Reading a nanobody interface on a MoaD/ThiS family protein

The target is a MoaD/ThiS family protein from Cetobacterium, and the sequence used here may be a single domain of it. The binder is a 121-residue nanobody.

Target: LQSSWMGKCLPYKRNSTKTRIRRFMLEIRFFATLRNNRGNIVKIPFYQDITGVQLLKIFNISQDQVSIFLVNGFHRSLDTKLCNDDVISIFPPVGGG

Starting nanobody: QVQLVESGGGLVQAGGSLRLSCAASGFTDRILFMHWYRQAPGKEREWVAAIIVVFDETHYADSVKGRFTISRDNAKNTVYLQMNSLKPEDTAVYYCNVYAQDSSGKLYEYWGQGTQVTVSS

The site spans a target strand from Val42 to Pro45, the loop carrying Tyr47, and a helical stretch from Gln54 to Phe59, with Ile21 to Arg23 also involved at the start. Numbering runs sequentially along each chain rather than following an antibody scheme.

All structures and binding effects here are computed, and none has been tested experimentally. Each variant is made from the best design so far, the incumbent, and compared with it.

Variant 1. Tyr99→Thr, in CDR3, presumably makes the binder far inferior to the incumbent. The tyrosine hydrogen-bonds to the target's Arg23 and rests against Pro45, whereas the threonine variant has no reliable modeled pose. Threonine keeps a hydroxyl, but probably lacks the reach and the broad ring needed to do either job. Tyr99 stays.

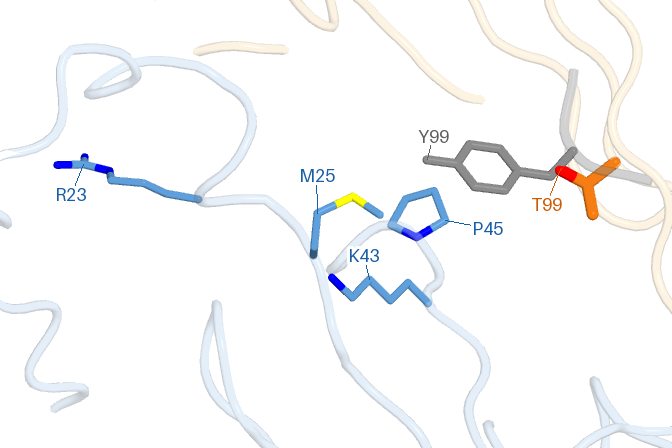
Tyr99→Thr near the target's Arg23 and Pro45, with the old side chain in gray, the new one in orange and target residues in blue. Here and below, any dashes link polar atoms that lie close in one sampled model; the text counts only contacts that most of the models share.

Variant 2. If I had to sum up the prediction for Leu107→Ile in a word, it'd be better. In this CDR3 position leucine touches the target's Val42, and isoleucine keeps that contact while adding Phe59. The two are equally large and similarly hydrophobic, so the gain likely comes from shape, with isoleucine branching closer to the backbone. Ile107 joins the incumbent.

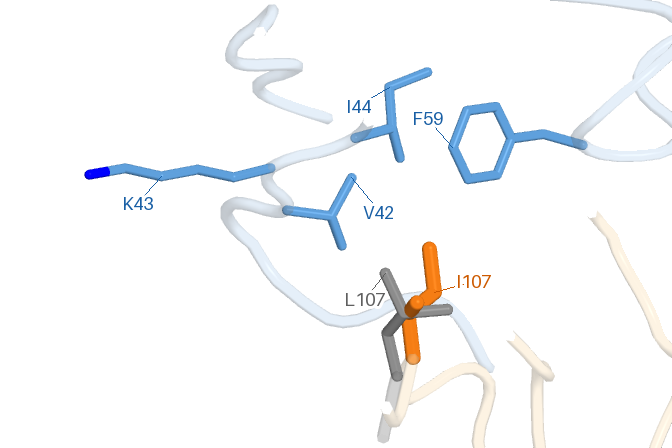
Leu107→Ile beside the target's Val42, Ile44 and Phe59.

Variant 3. With Phe55→Tyr in CDR2, predicted binding holds steady. Phenylalanine lies against the target's Gln54, Lys57 and Ile58. Tyrosine gives up Ile58 but hydrogen-bonds to the backbone of Gln54, and the binder's Glu57 also gains a hydrogen bond to that residue. The polar gains may simply offset the lost hydrophobic packing. Phe55 is kept.

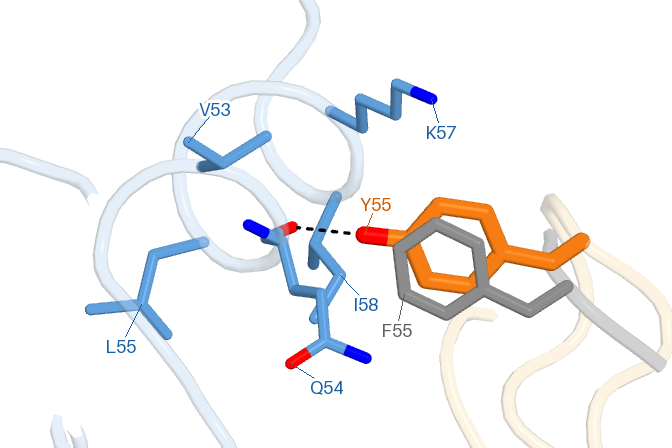
Phe55→Tyr beside the target's Gln54, Lys57 and Ile58.

Variant 4. The binder with Gln101→Leu is expected to roughly match the incumbent. This CDR3 glutamine only grazes the target's Arg38 and Phe59, and leucine makes no lasting contact. A hydrophobic side chain helps little unless it reaches a surface it can cover. The mutation is not adopted.

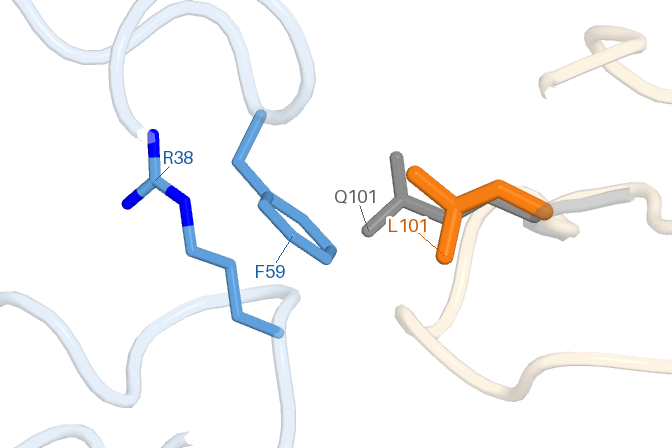
Gln101→Leu with the target's Arg38 and Phe59.

Variant 5. Under Ile107→Phe, modeled engagement of the target wanes. The ring meets the same target residues as isoleucine, Val42 and Phe59, while the binder's His35 stops packing against Tyr47. Extra bulk here may disturb the fit elsewhere without finding new partners. Ile107 remains.

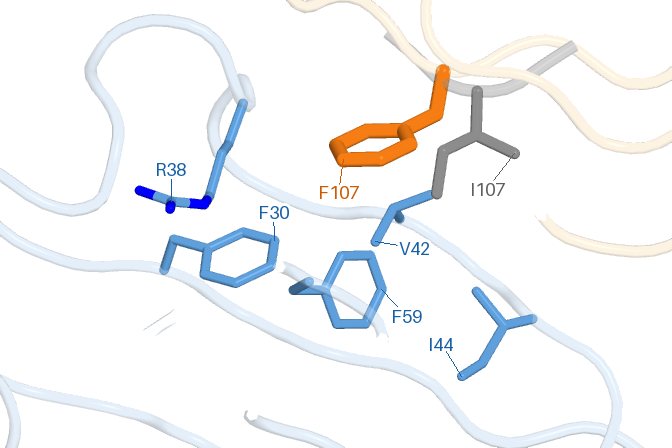
Ile107→Phe among the target's Arg38, Val42 and Phe59.

Variant 6. With Ile52→Tyr in CDR2, interaction with the target is predicted to be strongly disfavored. Isoleucine nestles against the target's Tyr47 and Ile58, and the variant cannot be placed with confidence. A long, rigid ring with a polar tip is plausibly too much for a spot that suits a compact hydrocarbon. The incumbent stands.

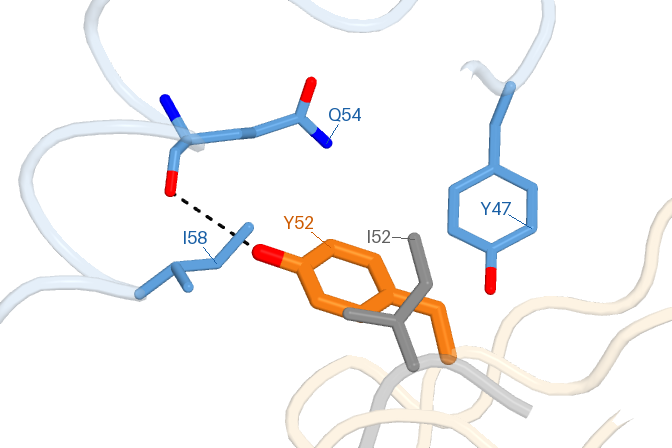
Ile52→Tyr near the target's Tyr47 and Ile58.

Variant 7. Tyr99→Glu presumably leaves the binder far behind the incumbent. Glutamate could in principle pair with the target's Arg23, tyrosine's hydrogen-bond partner, but no dependable pose emerges. Like threonine, it lacks the ring that covers Pro45, which suggests that a polar group alone is not enough. Tyr99 is retained.

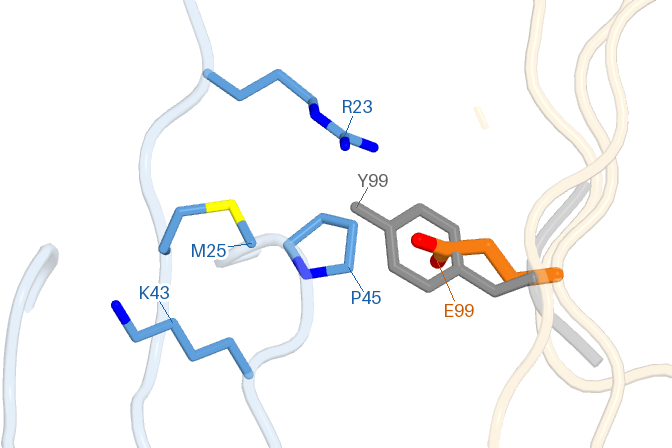
Tyr99→Glu near the target's Arg23, Lys43 and Pro45.

Variant 8. My summary of the prediction for Ile107→Tyr is much worse. Tyrosine keeps the target's Val42 and Phe59 and also reaches Arg38, while the binder's Glu44 loses a contact with Arg20. As with phenylalanine, the ring probably fits poorly, and the hydroxyl may add a cost for burying a polar group. Touching more of the target does not guarantee a better design, and isoleucine stays.

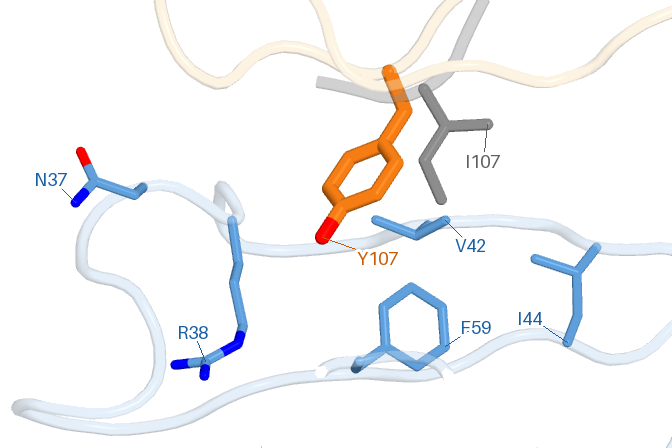
Ile107→Tyr among the target's Arg38, Val42 and Phe59.

Variant 9. With Phe33→Glu in CDR1, predicted binding weakens sharply. Phenylalanine sits against the target's Ile44, Pro45, Tyr47 and Ile58, whereas the variant finds no convincing pose. Glutamate both removes the ring and brings a charge to a largely hydrophobic patch, where shedding its water would likely be costly. Phe33 is kept.

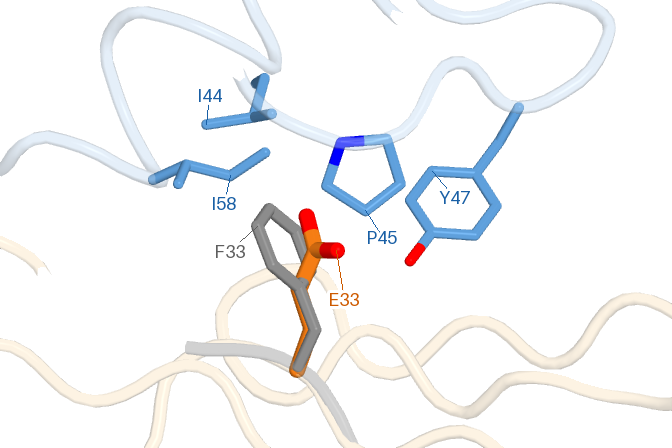
Phe33→Glu, with the variant laid onto the earlier design's pose, near the target's Ile44, Pro45, Tyr47 and Ile58.

Variant 10. The binder with Ala100→Thr is expected to underperform the incumbent. Neither side chain at this CDR3 position makes steady contact with the target, so the contacts do not explain the loss. A branched residue might alter the loop's shape, but that is a guess. Alanine stays.

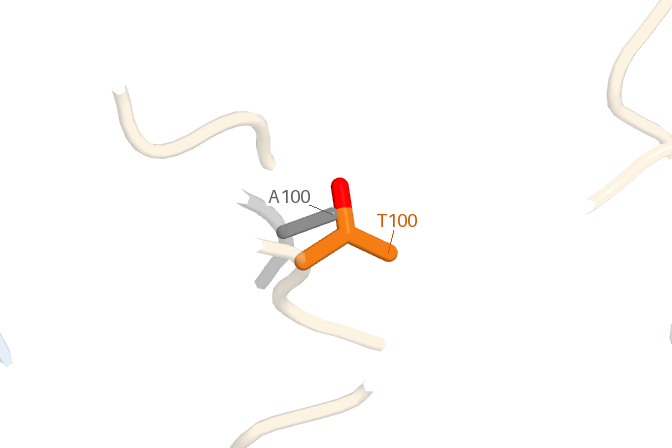
Ala100→Thr, with no target residue close enough to be drawn.

Variant 11. Under Glu109→His in CDR3, modeled engagement of the target intensifies. Glutamate's salt bridge to the target's Arg23 disappears, histidine makes no lasting contact, and the pose shifts. The binder's Leu32 and Phe33 now pack against Phe59, and framework residue Glu44 takes over the pairing with Arg23. In exchange, Phe33 leaves Pro45, His35 no longer packs against Tyr47, and Glu44 leaves Arg20. The benefit seems indirect: removing the old salt bridge may let the nanobody settle more fully onto Phe59. The incumbent now carries His109 along with Ile107.

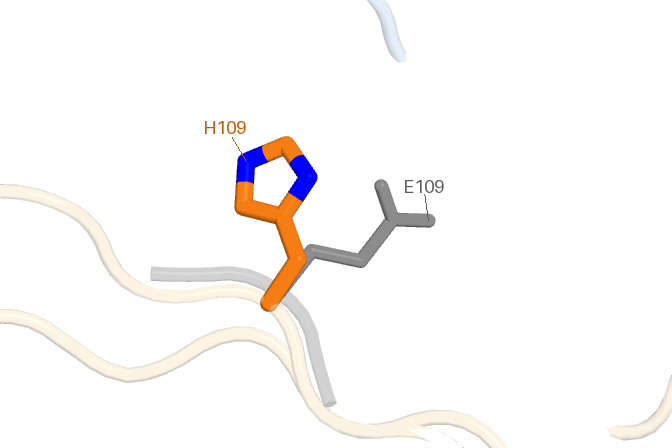
Glu109→His, with the old binder laid onto the new pose and no target residue close enough to be drawn.

Variant 12. With Phe33→Met, interaction with the target is predicted to be heavily disfavored. The ring now contacts the target's Ile44, Tyr47, Ile58 and Phe59, and replacing it leaves no trustworthy pose. Methionine is hydrophobic, but also slim and flexible. Taken with the glutamate result, this suggests that the patch needs a broad, rigid surface as well as a nonpolar one. Phe33 remains.

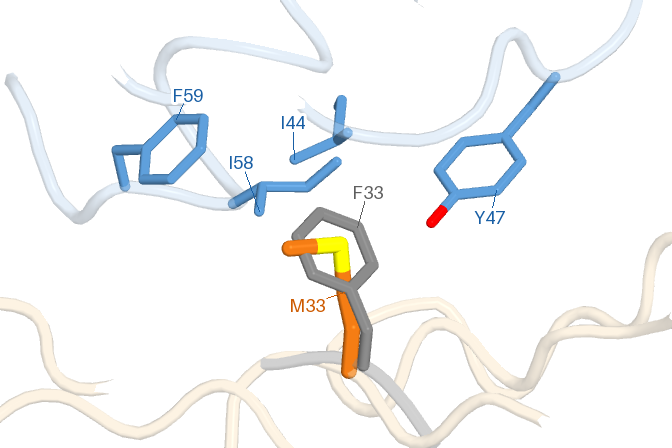
Phe33→Met among the target's Ile44, Tyr47, Ile58 and Phe59.

Variant 13. Lys106→Arg, in CDR3, presumably leaves the binder on par with the incumbent. Lysine lies against the target's Asn37 and shares a backbone-to-backbone hydrogen bond with it, while arginine only brushes Asn37 and Arg38. Elsewhere the binder's Ile107 regains the target's Val42, and Glu44 loses its salt bridge to Arg23. These changes may cancel out or may each matter little. Lys106 is kept.

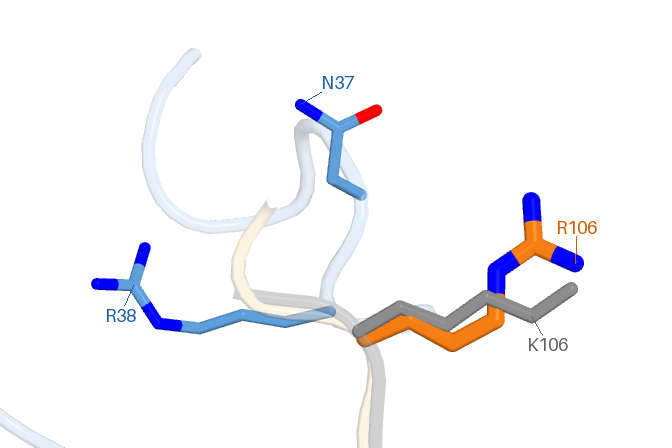
Lys106→Arg beside the target's Asn37 and Arg38.

Variant 14. The short verdict predicted for His59→Ser is far worse. This CDR2 histidine rests against the target's Tyr47, and with serine the model cannot settle on a pose. Serine is probably too small to replace the flat surface that the imidazole ring offers the tyrosine. His59 stays.

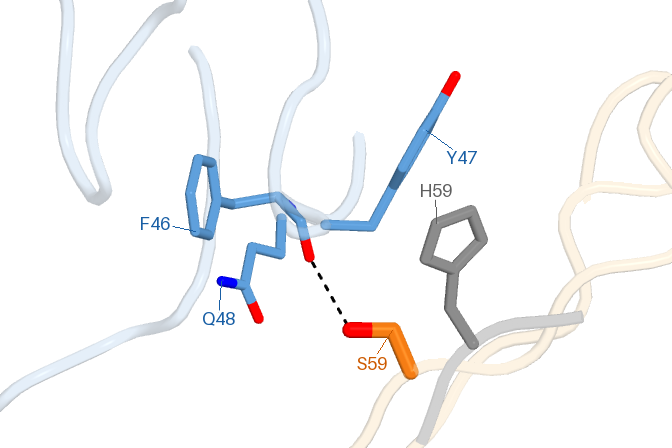
His59→Ser near the target's Phe46, Tyr47 and Gln48.

Variant 15. With Ala50→Thr, also in CDR2, predicted binding drops steeply. Alanine's methyl group touches the target's Tyr47, and the variant has no reliable placement. Threonine likely crowds the space that the tyrosine ring occupies, so alanine may be valuable precisely because it is small. It is retained.

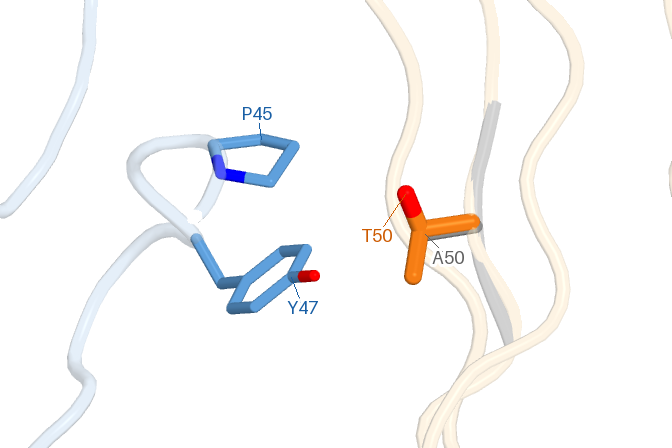
Ala50→Thr, with the variant laid onto the earlier design's pose, near the target's Pro45 and Tyr47.

Variant 16. The binder with Ser104→Asp is expected to perform about as well as the incumbent. Both side chains sit against the target's Asn37, and this polar spot beside CDR3 appears to tolerate a charge. The binder's Glu44 again loses its salt bridge to Arg23 with no net penalty, hinting that the pairing is dispensable. Ser104 is kept.

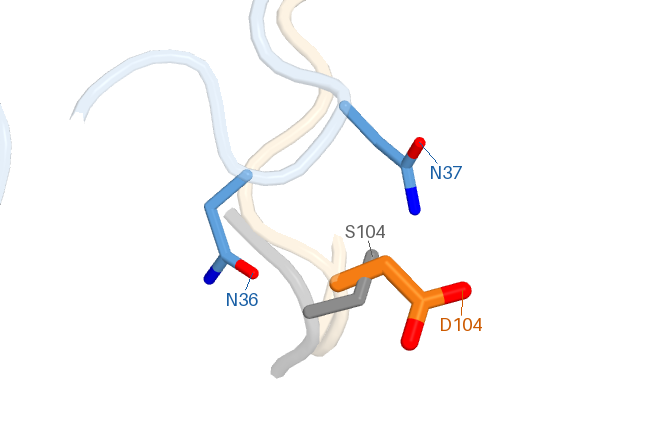
Ser104→Asp beside the target's Asn36 and Asn37.

Variant 17. Under Phe55→Tyr, now tried with His109 present, modeled engagement of the target wanes dramatically. Phenylalanine still lies against the target's Gln54, Lys57 and Ile58, but this time tyrosine yields no credible pose. The shifted binder may have no room for the hydroxyl, although the contacts cannot confirm that. A mutation that is neutral in one background need not be neutral in another. Phe55 stays.

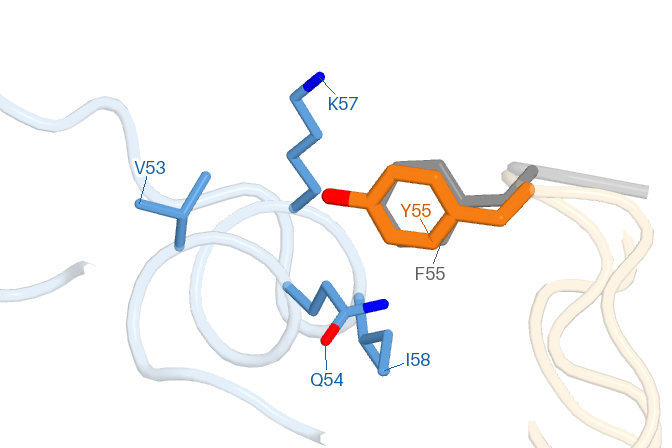
Phe55→Tyr near the target's Val53, Gln54, Lys57 and Ile58.

Variant 18. With Arg30→Ile in CDR1, interaction with the target is predicted to be strongly disfavored. Arginine hydrogen-bonds to the backbone of the target's Lys57 and Ile58, and without it the pose is uncertain. Backbone carbonyls near the end of a helix are good partners for a long, positively charged donor, a role that isoleucine cannot fill. Arg30 remains.

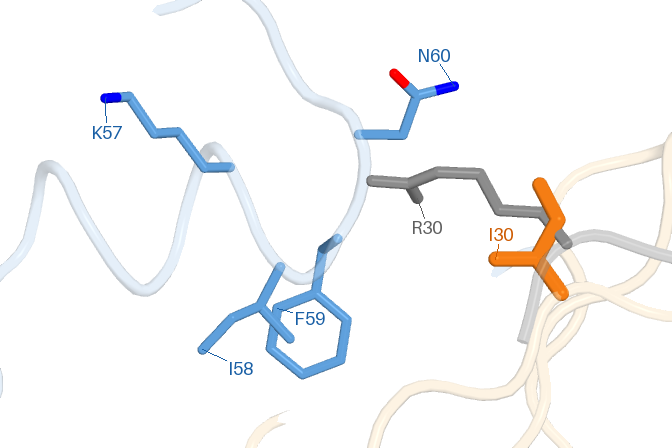
Arg30→Ile near the target's Lys57, Ile58 and Asn60.

Variant 19. Ile107→Phe, revisited with His109 present, presumably makes the binder inferior to the incumbent. Isoleucine here touches the target's Phe59, while phenylalanine adds Arg38 and Val42, and the binder's Tyr99 also gains Val42. However, Tyr99 and Gln101 lose their hydrogen bonds to the backbone of the target's Lys43 and Phe59, respectively, and the Glu44 salt bridge to Arg23 breaks. Once more, a ring seems to fit only at the expense of other contacts. Ile107 is kept.

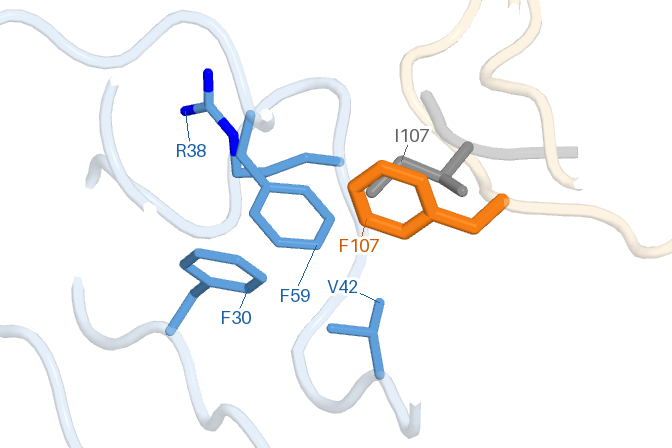
Ile107→Phe among the target's Phe30, Arg38, Val42 and Phe59.

The best design overall is variant 11, which combines Leu107→Ile and Glu109→His. It is predicted to bind far better than the starting nanobody, though its modeled interface is only moderately confident.

Final nanobody: QVQLVESGGGLVQAGGSLRLSCAASGFTDRILFMHWYRQAPGKEREWVAAIIVVFDETHYADSVKGRFTISRDNAKNTVYLQMNSLKPEDTAVYYCNVYAQDSSGKIYHYWGQGTQVTVSS

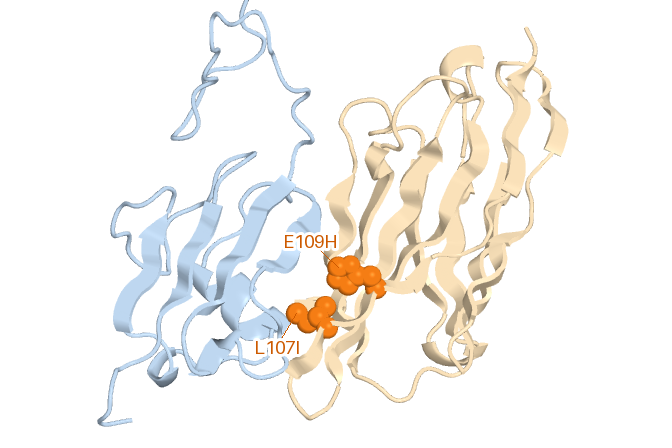
The whole final complex, with the target in pale blue, the binder in pale orange and the side chains that differ from the start as orange spheres.

What does this target want? The predictions favor close coverage of its Ile44, Tyr47, Ile58 and Phe59. On the binder, that means a phenylalanine ring at position 33 and, around the target's Tyr47, a small alanine at 50, a compact isoleucine at 52 and a histidine ring at 59. Phenylalanine is the safer choice at binder position 55, against the target helix, and isoleucine is the best residue tried at 107, against Phe59.

The favored polar contacts go largely to the target's backbone. The binder's Arg30 reaches Lys57 and Ile58, and in the final pose Tyr99 bonds to Lys43 while packing against Ile44. Binder positions 104 and 106 look more forgiving, as does 101, although it was tested only before the pose shifted.

The predictions argue against aromatic bulk at binder positions 52 and 107, threonine at 50 or 100, and giving up the rings at 33, 59 or 99. They also prefer histidine to glutamate at 109, suggesting that a salt bridge to the target's Arg23 matters less than a good fit on the hydrophobic patch.